How do you grip a surface that is both positively charged and greasy? This site on UPF0102 protein SAMN02910369_01729, from Eubacteriales, mixes arginines with hydrophobic side chains along a helix and its neighbouring loops. A binder has to cover the nonpolar parts without leaving the charges stranded away from water.

The target sequence: MENKRRLGAKWERIVADYLRDQGYVILEMNYRTRYSEIDVVAQDSRDLVFVEVKYRTTAAAGDPLESITPTKIRRIRNAALSFLRDKGYDIDNTSIRFDAVGVLGDKINHIKNAF

The starting antibody Fv: VH: EVQLVESGGGLIQPGGSLRLSCVVSGFTVSFIEMSWIRQAPGKGLEWVSVISIGNIAAYADSVKGRFTISRDSSQNTLYLQMNSLRAEDTAVYYCARYDFGFTAWGQGTLVTVSS VL: DIQMTQSPSPLSASVGDRVTITCQASQDIRRFLNWYQQKPGKAPKLLIHDASKLEAGVPSRFSGSGSGTDFTFTISSLQPEDIATYYCQQDYTALDTFGGGTKVEIK

Predicted complex (target, then binder):
């Protein structure tokens, strides 16, 4: 209960502000399916970007890849496919990308094409 | 045409080491999830290890700490380093590509661990 | 770990029979269940993914259904070339777990 949910509004603002500053257009926050959840969906130029956010209370919070499991990667990819279908994207002609964002307080470590 | 070709199997004594190779063609080994799956003689299929995009790996409990999955993009090859081999590791070892199920498999390579 | 319990094993049937194989997961795996065919001396072949979706080139006599914990694989009219061992496999987690297999024989 003291994870992303309790800090949801704060980390949502921090990540949204950061991505907008980087030129992204935020399309959706906390997209849910019956299969999984995507923390952020954004547009970066031609790429539709699915972002996994990891909030950490330690110095290791800036390394998002070490905490993302193969199971989580599968679930995010499945949820991304659901998003494409639900929003009417042409799966074969949509450029997609998976990013990871680590948040420690208001410090950000962003890894593009993390997975 | 997608092909996966395993090699490196053979007869080894308990406590020994082997490295299995899986050379792939028709796709890039580092752009997709890859697994090793084994089958003891006369027995069923047992998942052994996975490596996801971003080189994030996981292992079955029975091999954790003894086996290491890796890949080399320049040679388009998946590896399984097997250390401290035991008689119960005797099996045909398959490499397999995951894309909503294991859609492509190699022919397998036999590892026999016997005194 | 998610355990997959497969039954029956083995199974004998006549050409033309309807063959039914069941697979039970130890927890809710939604529709993340795949079915494979393995002939002696060969690698497994994916027949069905996502519980019910036939792979390209798989004959329509093969079908799958179910969700949650209980899944069914059916061959509507058994053919001689369907002699094989059939496996279910969960991919709800990337620590994929296979059922024990069902060997189908012609009696």
């Amino acid at each position: 209960m003291e994870n992303k949910r309790r800090l949801g509004a704060k980390w949502e603002r921090i990540v949204a502000d950061y991505l907008r500053d980087q030129g992204y257009v935020i399309l959706e926050m906390n997209y849910r399916t019956r299969y999984s959840e995507i923390d952020v969906v954004a547009q970066d130029s031609r790429d539709l970007v699915f972002v996994e956010v990891k909030y950490r209370t330690t110095a290791a919070a800036g390394d998002p890849l070490e905490s993302i499991t193969p199971t989580k990667i599968r679930r995010i990819r499945n949820a991304a496919l659901s998003f494409l279908r639900d929003k009417g994207y042409d799966i074969d002609n949509t450029s997609i990308r998976f990013d990871a964002v680590g948040v420690l307080g208001d410090k950000i470590n962003h890894i593009k094409n993390a997975f | 045409e997608v092909q996966l070709v395993e090699s490196g199997g053979g007869l080894i004594q308990p406590g020994g080491s082997l490295r299995l190779s899986c050379v792939v063609s028709g796709f890039t080994v580092s752009f997709i999830e890859m697994s090793w799956i084994r089958q003891a003689p006369g027995k069923g299929l047992e998942w052994v290890s996975v490596i996801s995009i971003g080189n994030i790996a996981a292992y079955a409990d029975s091999v954790k700490g003894r086996f290491t999955i890796s890949r080399d993009s320049s040679q388009n090859t998946l590896y399984l380093q097997m250390n401290s081999l035991r008689a119960e590791d005797t099996a045909v070892y398959y490499c397999a590509r995951y894309d909503f199920g294991f859609t492509a498999w190699g022919q397998g390579t036999l590892v026999t661990v016997s005194s | 770990d998610i355990q997959m319990t497969q039954s029956p094993s083995p199974l004998s049937a006549s050409v033309g029979d309807r063959v039914t194989i069941t697979c039970q997961a130890s927890q809710d795996i939604r529709r993340f269940l795949n079915w494979y065919q393995q002939k002696p001396g060969k690698a497994p072949k994916l027949l069905i993914h996502d519980a019910s979706k036939l792979e390209a080139g798989v004959p329509s006599r093969f079908s799958g259904s179910g969700s949650g914990t209980d899944f069914t694989f059916t061959i509507s009219s058994l053919q001689p070339e369907d002699i094989a061992t059939y496996y279910c496999q969960q991919d709800y987690t990337a620590l994929d777990t296979f059922g024990g297999g069902t060997k189908v024989e012609i009696k």

All structures and outcomes here come from computational prediction, and no affinity has been measured. Numbering runs sequentially along each chain. Antibody residues are labelled VH or VL, and unlabelled residues are the target's. Each trial mutates the reference, the best design so far.

## Trial 1: Around P70

Q: What do VH S52Y, VH Y98D and VL A94M do together?

A: The variant is predicted to bind worse. In the reference, VH S52 lies against I73, VH Y98 against R74 and VL A94 against P70. The model cannot place the variant reliably, but the larger tyrosine and methionine may crowd the helix.

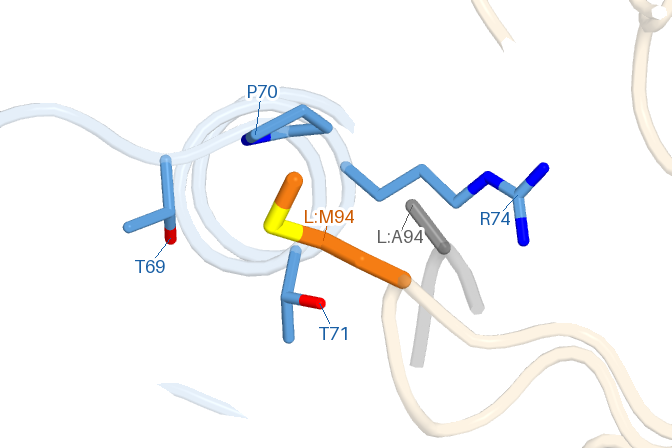
VL A94M on the reference pose near P70 and T71, with the old side chain gray, the new one orange and target residues blue. Throughout, dashed lines are the polar contacts of just the one model drawn; the text counts only contacts that most of the models share.

## Trial 2: Beside T71

Q: How does VL T93I fare?

A: The modelled interaction gets weaker. This CDR-L3 threonine rests on T71 while its backbone hydrogen-bonds to R74. No dependable pose emerges for isoleucine, which may be too bulky or too nonpolar here.

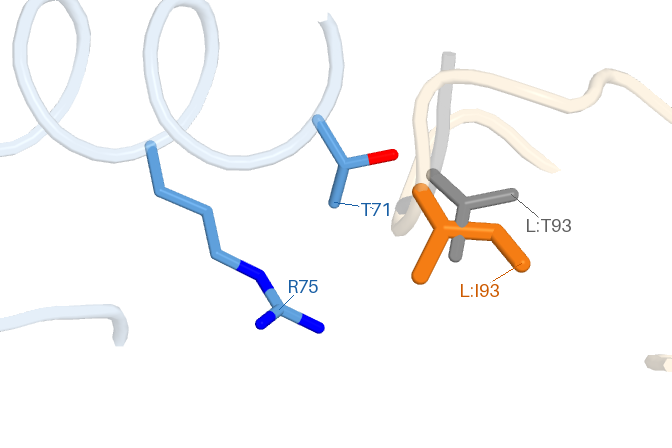
VL T93I on the reference pose, with T71 and R75.

## Trial 3: An acid facing R74

Q: What happens with VL D96G?

A: It is predicted to diminish binding, and the pose becomes uncertain. VL D96 forms a salt bridge with R74. Glycine removes that charge and loosens the backbone, either of which could matter.

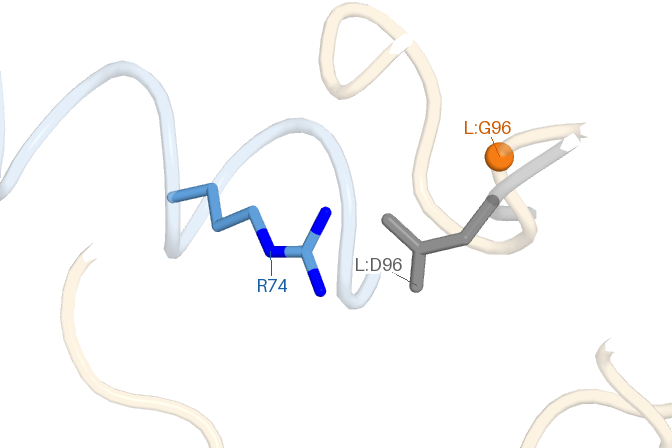
VL D96G on the reference pose, with R74.

## Trial 4: Near I68

Q: What about VH I56D, VH Y98F and VL A94E?

A: This is expected to be a weaker binder, with no clear docking position. VH I56 covers I68, P70 and I73, and VL A94 also meets P70. Acids are probably costly on this nonpolar patch, though the simultaneous change beside R74 clouds the blame.

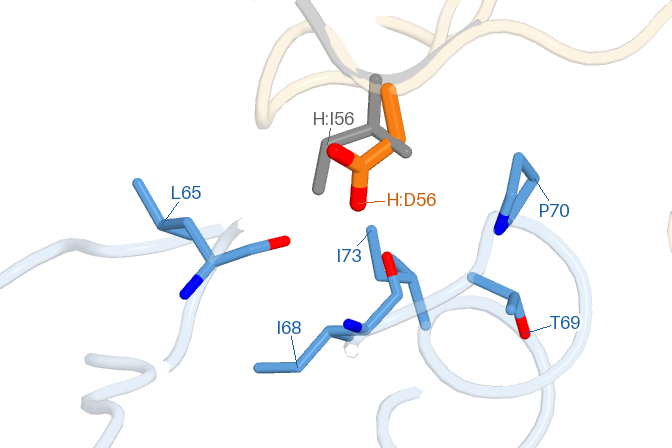
VH I56D on the reference pose, with I68, P70 and I73.

## Trial 5: The CDR-H3 rings

Q: Do VH Y98G, VH F100D and VL R31K help?

A: Predicted binding is worse. The mutations remove the rings lying against R74, N78 and L81, and alter a hydrogen-bond partner of Y35. Lost packing is a plausible cause, but there is no trustworthy structure to check.

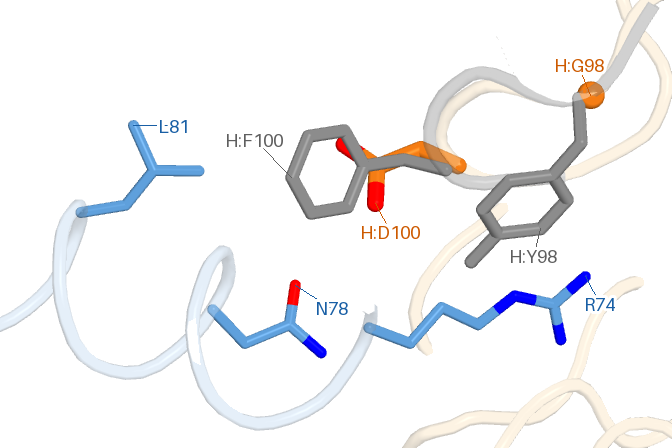
VH F100D and VH Y98G on the reference pose, with R74, N78 and L81.

## Trial 6: Shifting the charges

Q: Where do VH S52R, VL D91L and VL D96N lead?

A: To a weaker modelled interaction and an unresolved pose. VL D91 reaches R74 through its backbone, VL D96 through its charge. Removing both acids while adding arginine beside I73 probably suits this positive site poorly.

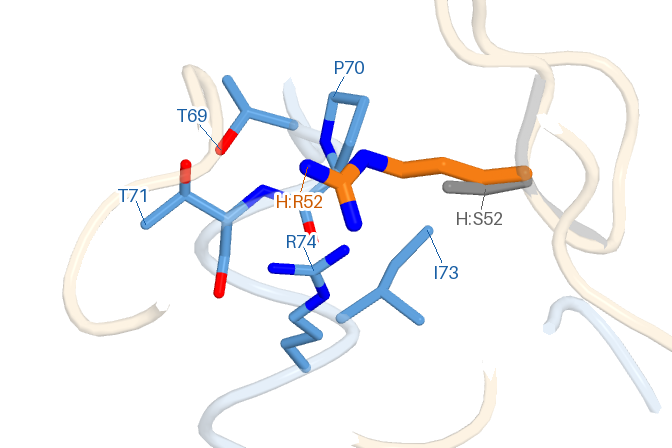
VH S52R on the reference pose, with P70, I73 and R74.

## Trial 7: Larger side chains

Q: What comes of VH G54I, VH Y98W and VL A94Q?

A: The set is predicted to diminish binding. The original residues graze A114, lean on R74 and sit against P70, respectively. Every replacement is larger, so crowding is possible, though the model settles on no pose.

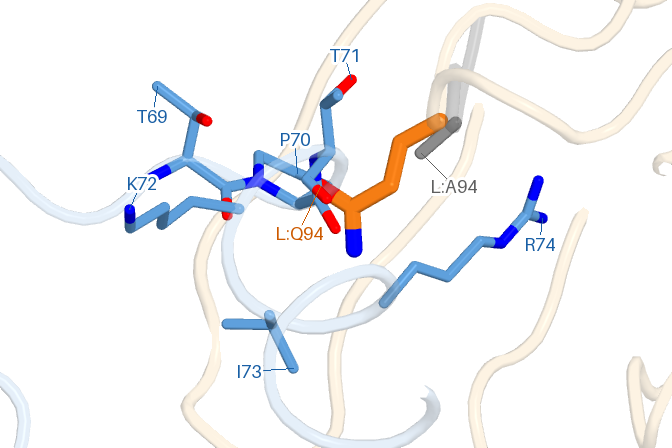
VL A94Q on the reference pose, with P70, T71 and R74.

## Trial 8: One hydroxyl

Q: What does VH Y98F do alone?

A: It is predicted to bind worse, without a reliable placement. The tyrosine lies against R74, and phenylalanine keeps its ring, so the contacts do not explain the result.

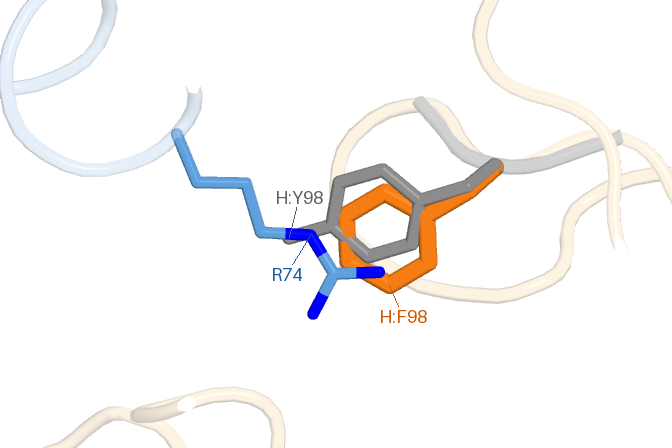
VH Y98F on the reference pose, with R74.

## Trial 9: Around R74 and Y35

Q: And VH Y98F together with VL F32N and VL D91S?

A: This combination is expected to be a stronger binder and becomes the reference. VH F98 still lies against R74, VL S91 keeps the backbone hydrogen bond to it, and VL N32 mostly lets go of Y35. No new contact explains the gain. Since VH Y98F lost alone, one or both VL mutations seem to matter.

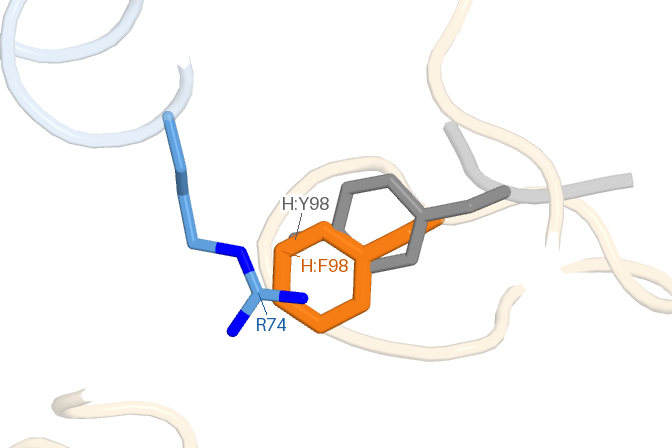
VH Y98F, with R74.

## Trial 10: Along the arginines

Q: What follows from VH I32F, VL N32F and VL Y92E?

A: The modelled interaction gets stronger, and all three carry forward. VL E92 keeps the backbone hydrogen bond to R75 and trades tyrosine's packing for a salt bridge. VL F32 restores the ring against Y35, while VH F32 brushes R77, where isoleucine made no lasting contact. Any of these could outweigh the new, unfavourable approach of VL R30 to R75.

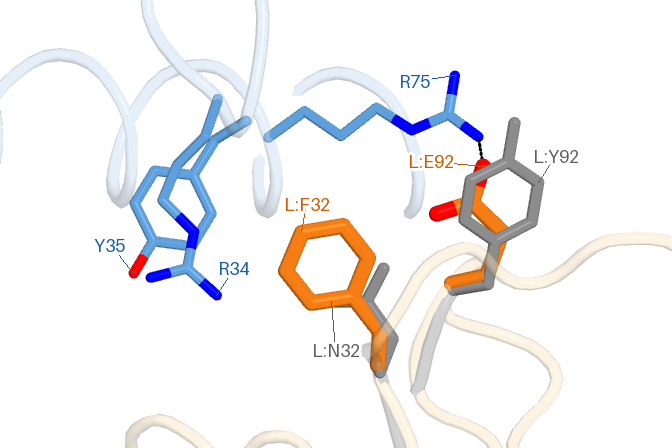
VL Y92E and VL N32F, with R34, Y35 and R75.

## Trial 11: An isomer in CDR-H2

Q: Does VH I53L make a difference?

A: It is predicted to boost binding and joins the reference. Leucine gives up I73 but stays against R77 and the target's F98 and F115, and VH F32 now settles onto R77. Moving the side-chain branch outward may let both residues fit better.

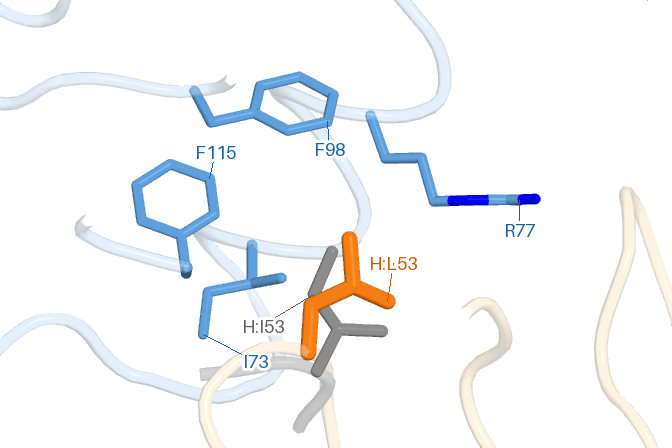
VH I53L, with target residues I73, R77, F98 and F115.

## Trial 12: Across the VH loops

Q: How do VH F31I, VH V50I and VH F100Y fare?

A: The variant is predicted to bind far worse. The pose shifts: VH I31 loses a light touch on R77, VH I50 leaves P70 and just grazes R74, and VH Y100 loses Y35, N78 and L81. R77 also loses its packing with VH F32 and VH L53 and its salt bridge with VH D99. Extra bulk may be responsible, but no mutation is isolated.

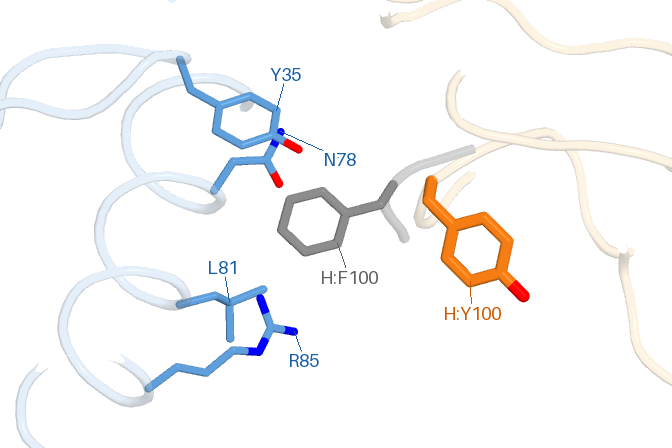
VH F100Y, with Y35, N78, L81 and R85.

## Trial 13: Near F115

Q: What about VH L53E, VH G54M and VL A94L?

A: Expect a much weaker binder, one the model cannot dock convincingly. Glutamate might pair with R77, but it would also face the target's F98 and F115. The other mutations enlarge small residues beside F115 and P70, so burying a charge and crowding are both suspects.

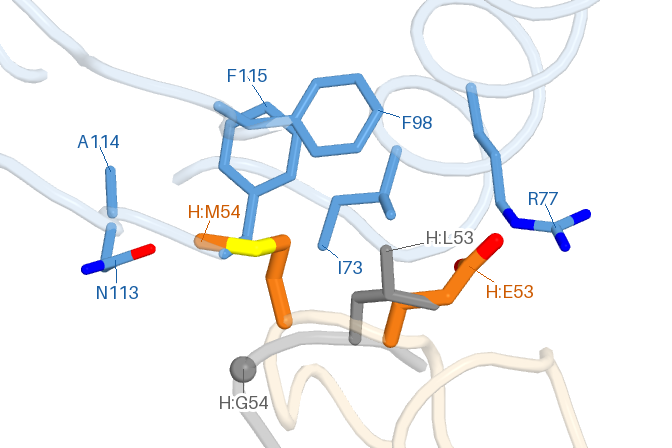
VH L53E and VH G54M on the reference pose, with target residues R77, F98 and F115.

## Trial 14: Facing Y35

Q: What is the effect of VL F32S?

A: The modelled interaction gets much weaker. Serine loses contact with Y35, and the hydrogen bonds from VL D50 to Y35 and from VL R30 to the R34 backbone disappear too. The ring seems to steady this loop in the present design, although trial 9 improved with asparagine here, among different neighbours.

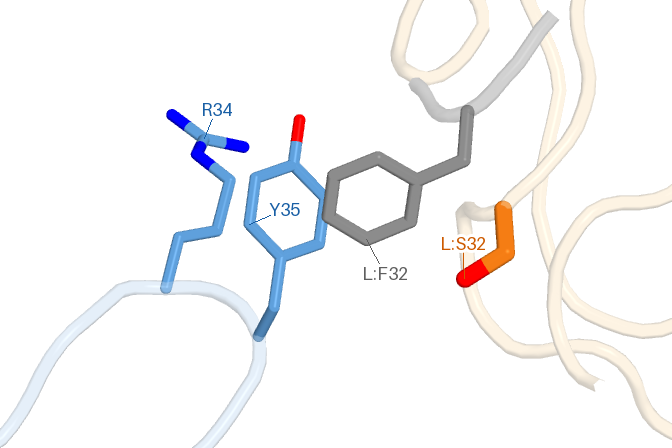
VL F32S, with R34 and Y35.

## Trial 15: The hydroxyl revisited

Q: What if VH F98Y puts the tyrosine back?

A: Predicted binding is about the same, and the reference keeps phenylalanine. Both rings lie against R74. Unlike in trial 8, the hydroxyl makes little difference, suggesting that its effect depends on the surrounding design.

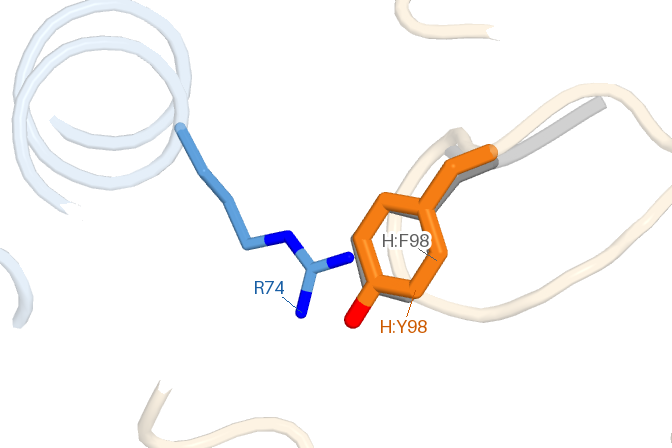
VH F98Y, with R74.

## Trial 16: CDR-H3 and CDR-L2

Q: What do VH F98V, VH F100Y and VL D50E do?

A: They are predicted to diminish binding sharply, leaving no credible pose. They remove the ring beside R74, add a hydroxyl to the ring against L81, and lengthen the acid that hydrogen-bonds to Y35. VH F100Y has now featured in two large losses, though never alone.

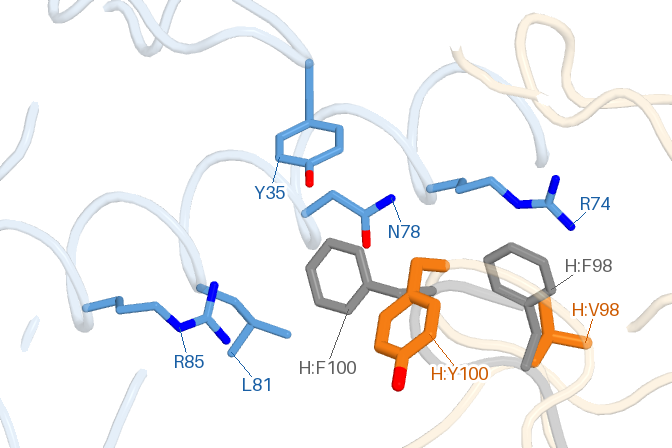
VH F100Y and VH F98V on the reference pose, with Y35, R74, N78 and L81.

## What this target wants

The best design comes from trial 11 and carries VH I32F, VH I53L, VH Y98F, VL D91S and VL Y92E. It is predicted to bind far better than the start, with moderate confidence in the interface.

The final sequence: VH: EVQLVESGGGLIQPGGSLRLSCVVSGFTVSFFEMSWIRQAPGKGLEWVSVISLGNIAAYADSVKGRFTISRDSSQNTLYLQMNSLRAEDTAVYYCARFDFGFTAWGQGTLVTVSS VL: DIQMTQSPSPLSASVGDRVTITCQASQDIRRFLNWYQQKPGKAPKLLIHDASKLEAGVPSRFSGSGSGTDFTFTISSLQPEDIATYYCQQSETALDTFGGGTKVEIK

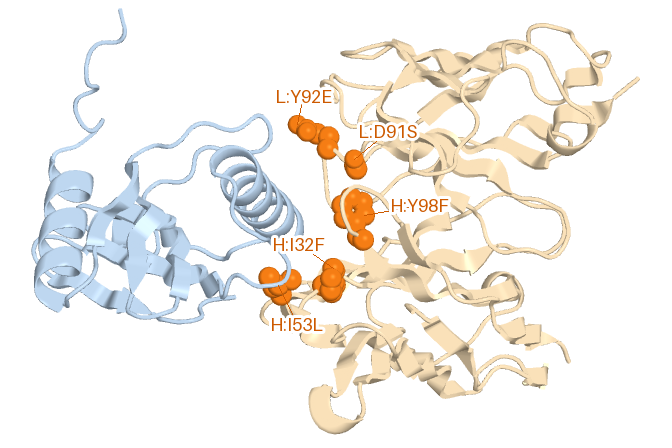
The final complex, with the target pale blue, the binder pale orange and side chains that differ from the start as orange spheres.

The predictions favor acids that pair directly with the arginines: VH E33 and VL D96 with R74, VL E92 with R75, and VH D99 with R77. They also favor rings alongside: phenylalanine or tyrosine at VH 98 against R74, VH F32 against R77, VH F100 over N78 and L81, and VL F32 against Y35.

The nonpolar patches suit aliphatic side chains, with VH L53 on the target's F98 and F115, and VH I56 on I68, P70 and I73. Near P70 and T71, the favored designs keep compact residues at VH 50, VH 52, VL 93 and VL 94.

The clearest things to avoid, each tested alone, are VL D96G, VL T93I and VL F32S. Acids on the nonpolar patches and extra bulk near P70 also look unfavourable in the models, though that evidence comes from combined mutations.